Side-chain preferences of a minibinder against a bacterial metal-dependent hydrolase

A tryptophan at the head of a histidine-rich stretch of helix is the most distinctive residue of the site studied here, on a bacterial metal-dependent hydrolase. A 71-residue minibinder directed at this site was altered one mutation at a time. All structures and outcomes were computed, so each verdict describes the quality of a predicted interface and none rests on an experiment.

Target sequence: MDLEQKKYPIGRFQKPVEFDEGKIKGWITVIKEFPEKVKELTQNMSDEQLDTPYRENGWTVRQVVHHCADSHINSFTRFKLALTEDKPVIKPYMENLWAELEDTKHLAIDSSLSILEGLHHRWTVLLESMTTEDYHRIFVHPEHNNEITLYTALATYDWHCNHHLGHIQLTLQK

Starting binder sequence: QSLEDFDLSDDNAPRKMNPEQFEAYKEELRRLLREEIASGDPNSKITEDDLFPAIMFGGGQDVVTIADLRQ

This is the structural model for those sequences.
């Protein structure tokens, strides 16, 4: 398996070019099921397995799990801001630097598995409540004032869930 | 903030940066991605789809790196 395949086990993200309401239910299902899939893959891992990087110079499984909690907290917050404010500007974060902090690099994953369970349950309830009009609402990323629809954000996190599940699965292959 | 002390072909370089250096790294990555897209190089696999995650996620393991562009 070459470096590209290890970095992008399900391929690179492809931003949707047009609104397709038929995609939304499948994406919500991925969000809904993600915590149980992560838990199933990781809950019985030893510290040695958790501290195995998914590729040379990649994050460890431990870092990937904690990163998913951090990333999805930020995403959930951005959904709520976009649903309650007009074109809110979000605050980006330096995920690479967050991944080197004590609670990401060394902490047992139990806390982040619990975060994902509660977070994705509430996130799923929110996503299922949203109308077609709601999915056209946006938040603004301050880098070049990029407007991101909640539809595109949902597509992004469908990919993000499967992307990091792929990273974890690479560490379980012979 | 200067990136002169880092080998940007090395995937490990971003892990050693302070916040100011890492912000400079992200700006350079975005510049290089835009330059590659604008070049129209038929051998390039870089598209607008790579720029979106570089804006959206701010680095780490979710985006193409400068090391990727130099390989």
């Amino acid at each position: 398996m070459d470096l590209e395949q290890k970095k992008y086990p399900i391929g690179r993200f492809q931003k949707p070019v047009e609104f397709d309401e038929g995609k939304i239910k499948g994406w919500i299902t991925v969000i809904k099921e993600f915590p149980e899939k992560v838990k199933e893959l990781t809950q019985n891992m030893s510290d040695e397995q958790l501290d195995t990087p998914y590729r040379e110079n990649g994050w460890t499984v431990r870092q990937v799990v904690h990163h998913c909690a951090d990333s999805h907290i930020n995403s959930f917050t951005r959904f709520k801001l976009a649903l309650t404010e007009d074109k809110p500007v979000i605050k980006p974060y330096m995920e690479n630097l967050w991944a080197e902090l004590e609670d990401t690099k060394h902490l047992a994953i139990d806390s982040s598995l619990s975060i994902l369970e509660g977070l994705h349950h509430r996130w799923t309830v929110l996503l299922e409540s949203m109308t077609t009009e709601d999915y056209h609402r946006i938040f603004v990323h301050p880098e070049h004032n990029n407007e991101i629809t909640l539809y595109t954000a949902l597509a992004t996190y469908d990919w993000h869930c499967n992307h990091h599940l792929g990273h974890i699965q690479l560490t379980l292959q012979k | 903030q200067s990136l002169e002390d880092f080998d940007l072909s090395d995937d490990n370089a971003p892990r050693k940066m302070n916040p100011e250096q890492f912000e400079a790294y992200k700006e350079e990555l975005r510049r290089l991605l835009r330059e590659e897209i604008a070049s129209g190089d038929p051998n390039s696999k870089i598209t607008e789809d790579d720029l979106f995650p570089a804006i959206m996620f701010g680095g780490g393991q979710d985006v193409v790196t400068i090391a990727d562009l130099r390989q």

In the starting model, that tryptophan, target W159, lay against binder F57, in the loop following the binder's third helix. The third helix rested on target F13 and its surroundings, the second ran past target M94 and E143, and the first approached target N57. Each trial was compared with the parent sequence, meaning the best design at that point.

(1) D49L, in the binder's third helix, scored below the parent sequence. The aspartate had rested against target Q14 and hydrogen-bonded to the backbone of target K15. Leucine's side chain cannot make that bond, which may explain the result, but the mutant could not be placed reliably on the target and its contacts are unknown.

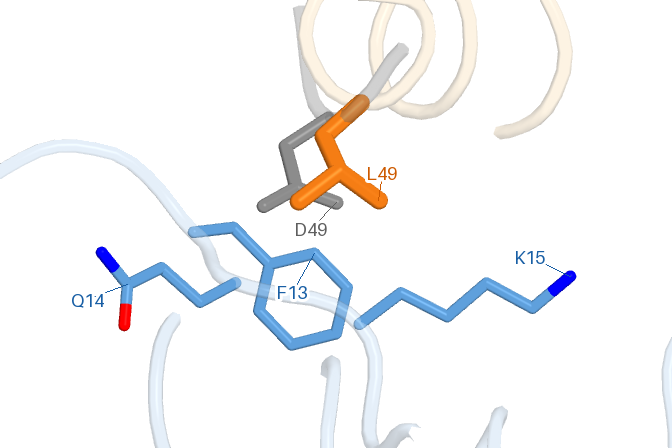
D49L beside target F13, Q14 and K15, with the old side chain in gray, the new one in orange and target residues in blue. Dashes in these pictures mark polar contacts in a single prediction; the text follows the consensus of the predictions, so the two can differ.

(2) At the next position, D50Q was computed to be unfavorable. Binder D50 had formed a salt bridge with target R12, and the glutamine variant gave no trustworthy model of the complex. Since glutamine remains polar but is neutral, the lost negative charge is a plausible cause.

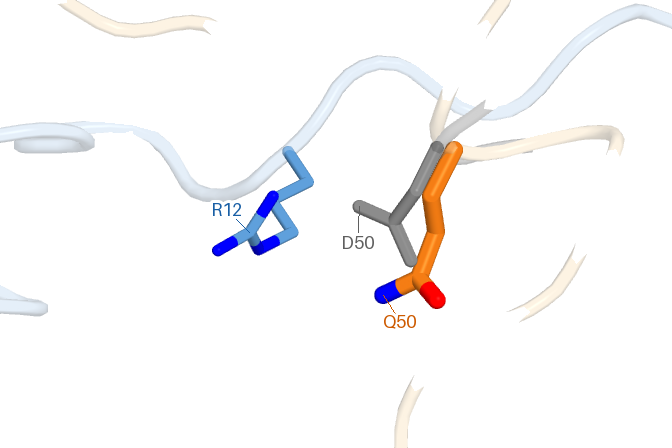
D50Q with target R12.

(3) F52Q, also in the third helix, scored below the parent sequence. The phenylalanine ring had been seated among target F13, K15, I148, T152 and T156. How the mutant would sit remained uncertain, but a flexible, polar amide is probably a poor substitute for a ring covering so much nonpolar surface.

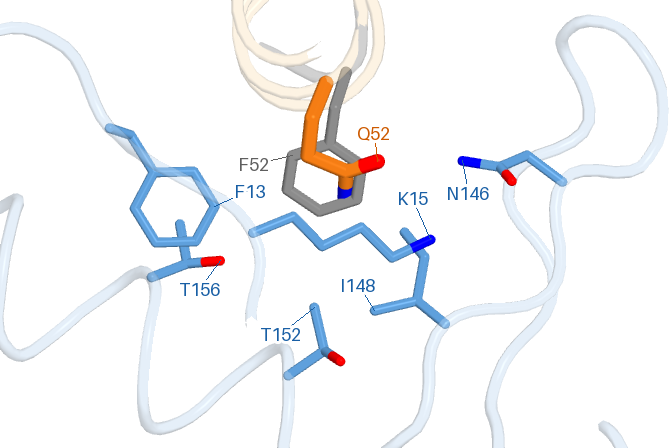
F52Q among target F13, K15, N146, I148, T152 and T156.

(4) In the second helix, R30Y was computed to be favorable and was carried forward. The arginine had formed a salt bridge with target E143. Tyrosine lay against the same glutamate, while binder K26 took over the charge pairing. The gain may have come from this division of labor, with the ring supplying a broad contact and the lysine preserving the salt bridge.

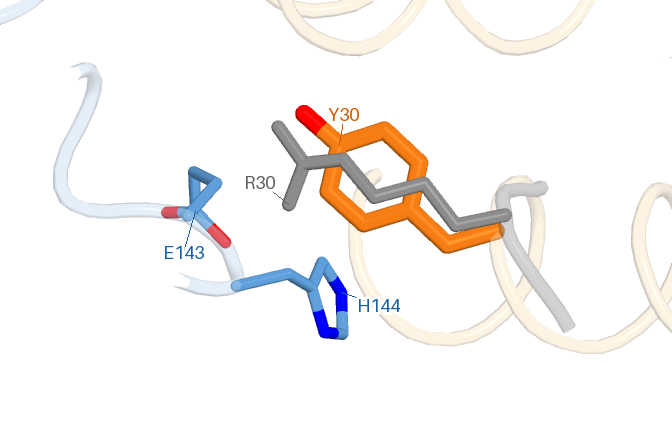
R30Y beside target E143 and H144.

(5) Q61E, in the loop after the third helix, scored above the parent sequence and was retained alongside R30Y. Glutamate kept the glutamine's hydrogen bond to target Y54 and contact with target W59, and added a salt bridge with target R55. Its backbone hydrogen bond moved from target E95 to H163. The new charge pair may have helped, although contacts also shifted elsewhere in the interface.

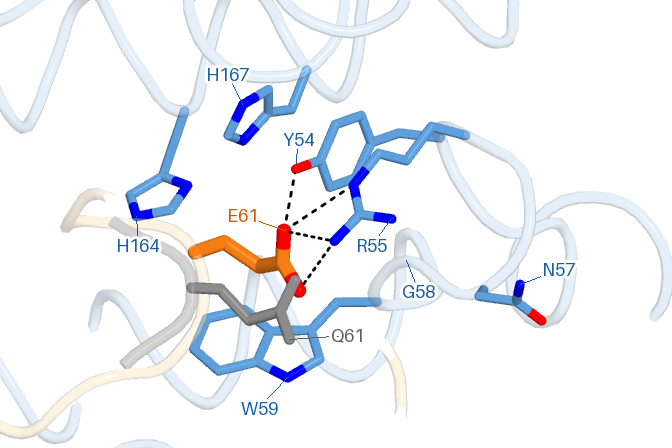
Q61E with nearby target residues, including Y54, R55 and W59.

(6) The loop mutation F57H was computed to be unfavorable. Phenylalanine had pressed against target E95, T156, W159 and H160, whereas histidine only grazed this region. The adjacent binder G58 also lost its backbone hydrogen bonds to target E95 and N96. A smaller, more polar ring apparently filled the space less well.

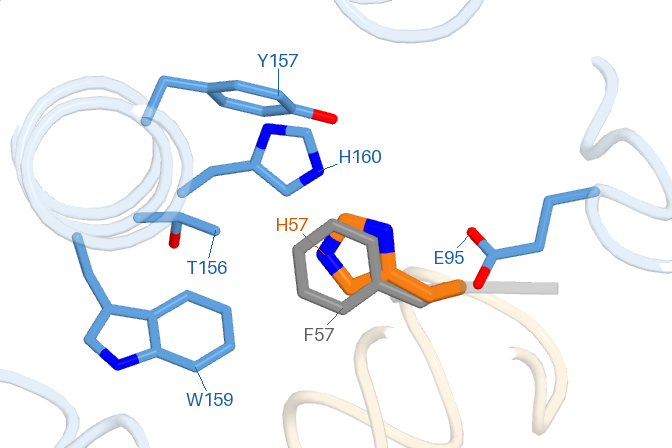
F57H among target E95, T156, Y157, W159 and H160.

(7) P53M, in the third helix, scored far above the parent sequence and became part of it. Proline had contacted only target F13; methionine kept that contact and extended to target T156 and W159. Its long, flexible, nonpolar side chain probably filled hydrophobic space beyond proline's reach, and removing a proline may also have suited the helix. Among other shifts, binder R34 gained a hydrogen bond to target H144, and binder D49 gained one to the backbone of target K15.

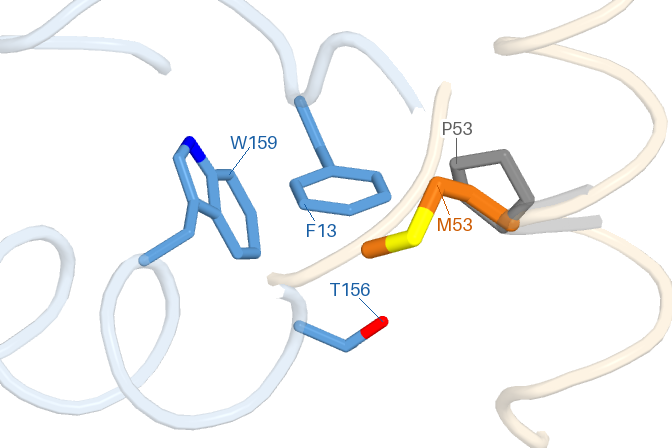
P53M with target F13, T156 and W159.

(8) N12D, in the first helix, scored about level with the parent sequence and was not kept. Asparagine and aspartate, which are nearly identical in shape, both leaned on target N57. The added charge found no partner, consistent with the lack of effect.

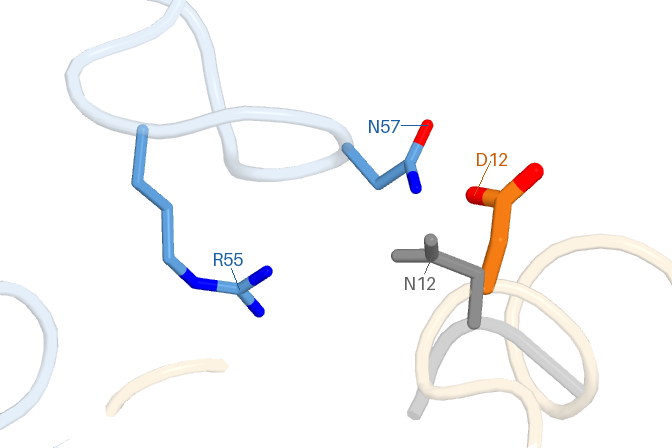
N12D near target R55 and N57.

(9) The loop mutation V63A was computed to be roughly neutral, leaving the parent sequence unchanged. Both residues hydrogen-bonded to target Y8 through their own backbone, which probably explains why the side chain could be shortened. The backbone contacts of binder E61 and D62 rearranged without evident cost.

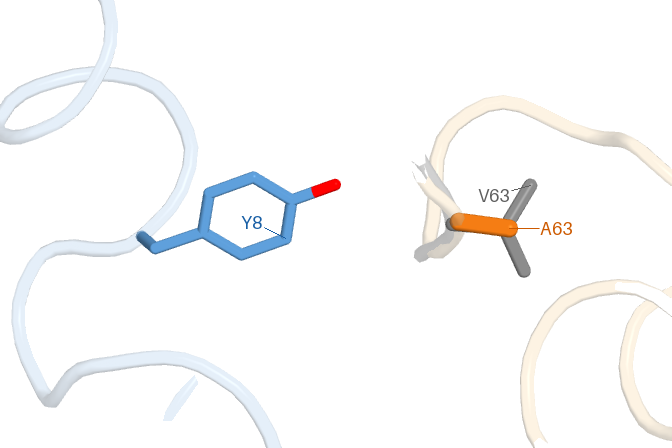
V63A beside target Y8.

(10) M17Y, in the loop between the first two helices, scored below the parent sequence. Neither residue did more than brush target L97, so direct contacts do not explain the result. Elsewhere, binder R15 lost its salt bridge with target E100 and approached the like-charged target R55, while binder P19 and E23 lost their contacts with target L97 and M94, respectively. The bulky ring may have displaced this part of the binder.

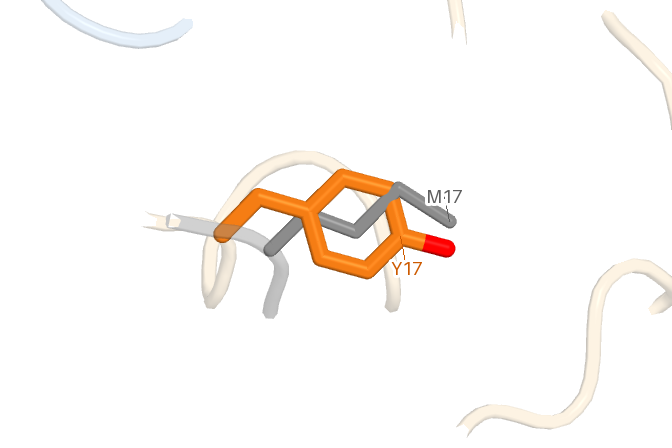
M17Y, with no target residue close enough to be drawn.

(11) E61I scored about the same as the parent sequence, so glutamate stayed in the loop. Isoleucine gave up the hydrogen bond to target Y54 and the salt bridge with target R55, but lay against target G58 and W59 and bonded through its backbone to target R55 and N96. Binder D62 picked up a hydrogen bond to target Y54 while losing one to target H67. The charge introduced in trial 5 was therefore dispensable, perhaps because the loop had another, comparably good arrangement.

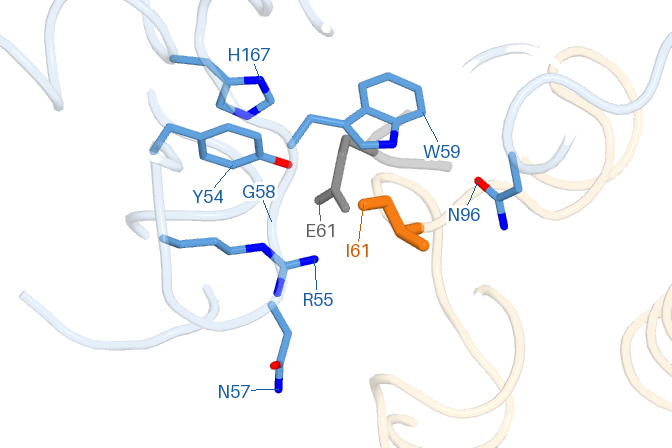
E61I with nearby target residues, including Y54, R55, G58, W59 and N96.

(12) In the first helix, R15H made little computed difference and was set aside. Arginine had hydrogen-bonded to the backbone of target N57 and G58 and paired with target E100, whereas histidine made only glancing contacts. These polar interactions may have contributed little overall, as often happens where water competes for the same groups.

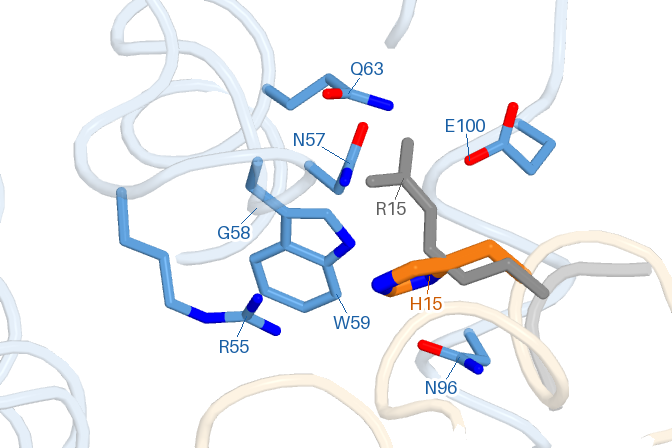
R15H with nearby target residues, including N57, G58 and E100.

(13) The charge reversal E23K, in the second helix, scored on a par with the parent sequence and was not adopted. Glutamate had touched target M94 while lying near the like-charged target E143. Lysine removed that repulsion but scarcely reached the methionine. The two effects may have canceled, or both may have been small.

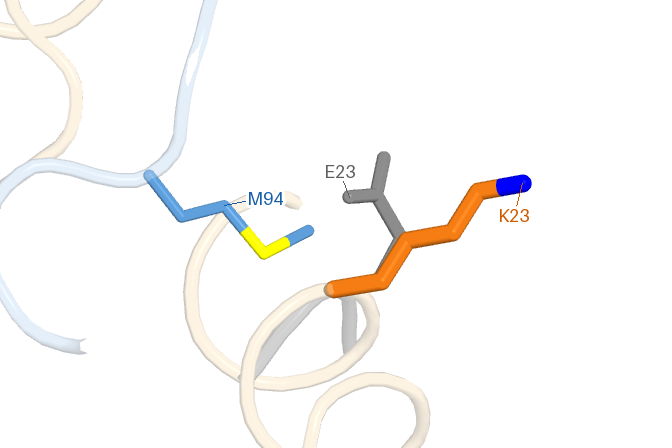
E23K beside target M94.

(14) F22Y, in the same helix, was computed to be about neutral, and phenylalanine remained. Tyrosine preserved the ring's contacts with target M94 and N96, reached target L97 and added a hydrogen bond to target N96. The extra bond brought no clear benefit, possibly because it only repaid the cost of removing water from the hydroxyl group.

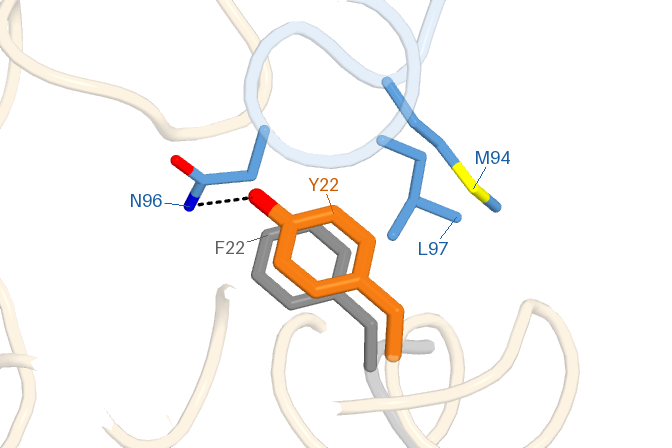
F22Y with target M94, N96 and L97.

(15) G60N, in the loop after the third helix, scored below the parent sequence. Glycine had made little contact, whereas asparagine met target W59 and hydrogen-bonded to target H67 and E95. However, backbone hydrogen bonds from binder G58 to target E95 and from binder E61 to target H163 disappeared. Both had also been lost harmlessly in trial 9, so crowding or backbone strain may be the better explanation.

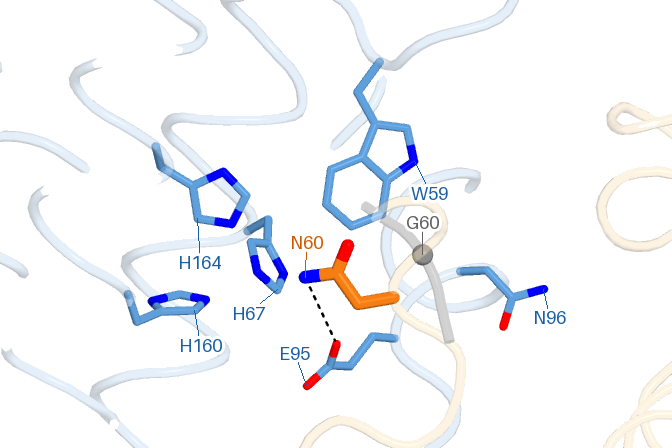
G60N among target W59, H67, E95, N96, H160 and H164.

(16) One position earlier, G59N was computed to be unfavorable. Glycine had skimmed target E95 and N96; asparagine settled against the latter, and binder G58 lost its backbone bond to target E95. Because several neutral mutations also lost this bond, the contacts alone do not account for the decline. The loop may depend on backbone angles that glycine adopts most easily.

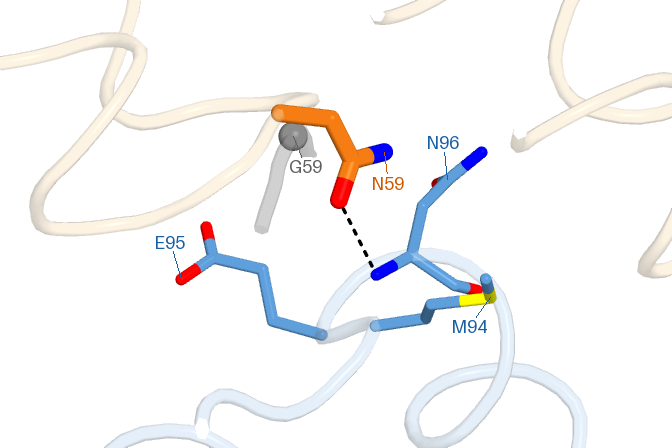
G59N near target M94, E95 and N96.

(17) F57V, in the same loop, scored far below the parent sequence. The ring had fitted against target E95, T156, Y157 and H160, but valine made only marginal contact with target Y93, E95 and Y157. Together with trial 6, this suggests that the position needs the reach and flat, nonpolar face of a large ring. Hydrophobicity in a short, branched side chain did not suffice.

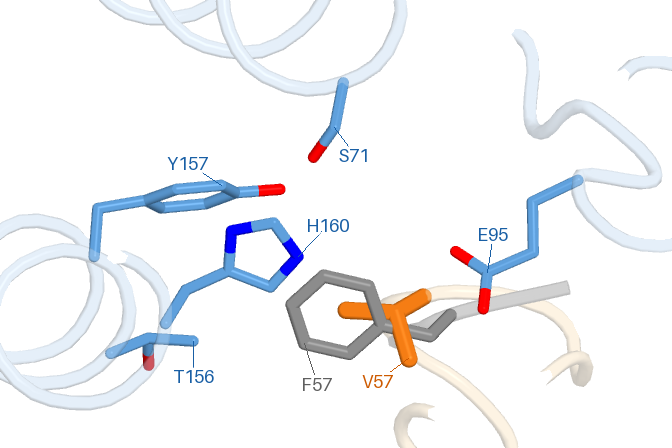
F57V among target S71, E95, T156, Y157 and H160.

(18) D11E, in the loop before the first helix, scored close to the parent sequence and was not carried forward. Aspartate had formed salt bridges with target K7 and R55. The longer glutamate kept only the second but added a hydrogen bond to target N57, in what appears to have been an even exchange.

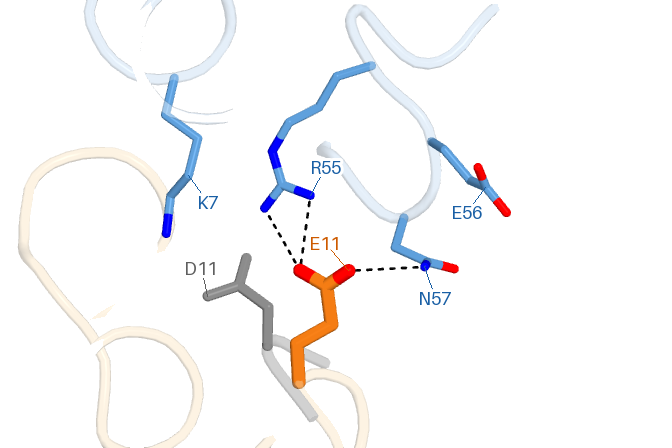
D11E with target K7, R55, E56 and N57.

The best design overall was the one obtained in trial 7, combining R30Y, Q61E and P53M. It scored far above the starting design, and its interface was predicted with confidence.

Final binder sequence: QSLEDFDLSDDNAPRKMNPEQFEAYKEELYRLLREEIASGDPNSKITEDDLFMAIMFGGGEDVVTIADLRQ

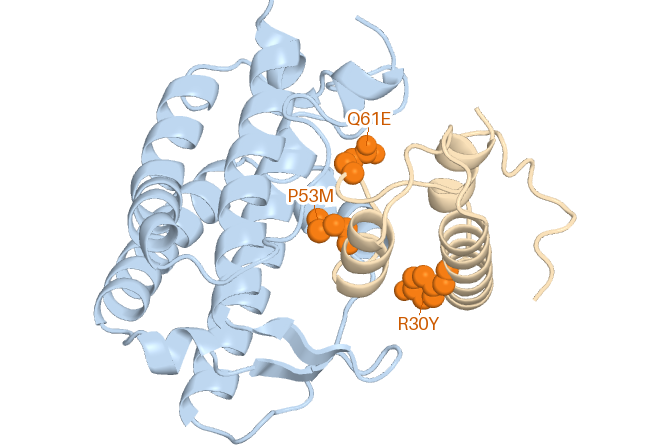
The final complex, with the target in pale blue, the binder in pale orange and the side chains changed by R30Y, P53M and Q61E as orange spheres.

Against this target, the predictions chiefly favored large nonpolar side chains over the surface formed by target F13, I148, T152, T156, Y157 and W159. Binder positions 52, 53 and 57 carried this part of the interface, with phenylalanine preferred at 52 and 57 and the long side chain of methionine at 53. Beside them, the predictions favored aspartates at binder positions 49 and 50, facing the backbone of target K15 and the charge of target R12. Tyrosine was preferred to arginine at binder position 30, against target E143. At binder position 61, glutamate improved on glutamine, although isoleucine later served about as well.

The predictions argued against smaller or more polar replacements for binder F52 and F57, removal of the acids at 49 and 50, and tyrosine at 17. They also favored keeping glycine at binder positions 59 and 60, where asparagine made more contact yet scored lower. Binder positions 11, 12, 15, 22, 23 and 63 each tolerated the one substitution tried, without gain. An added hydrogen bond was thus no assurance of better predicted binding, and the largest changes in either direction accompanied filling or vacating the nonpolar space around target T156.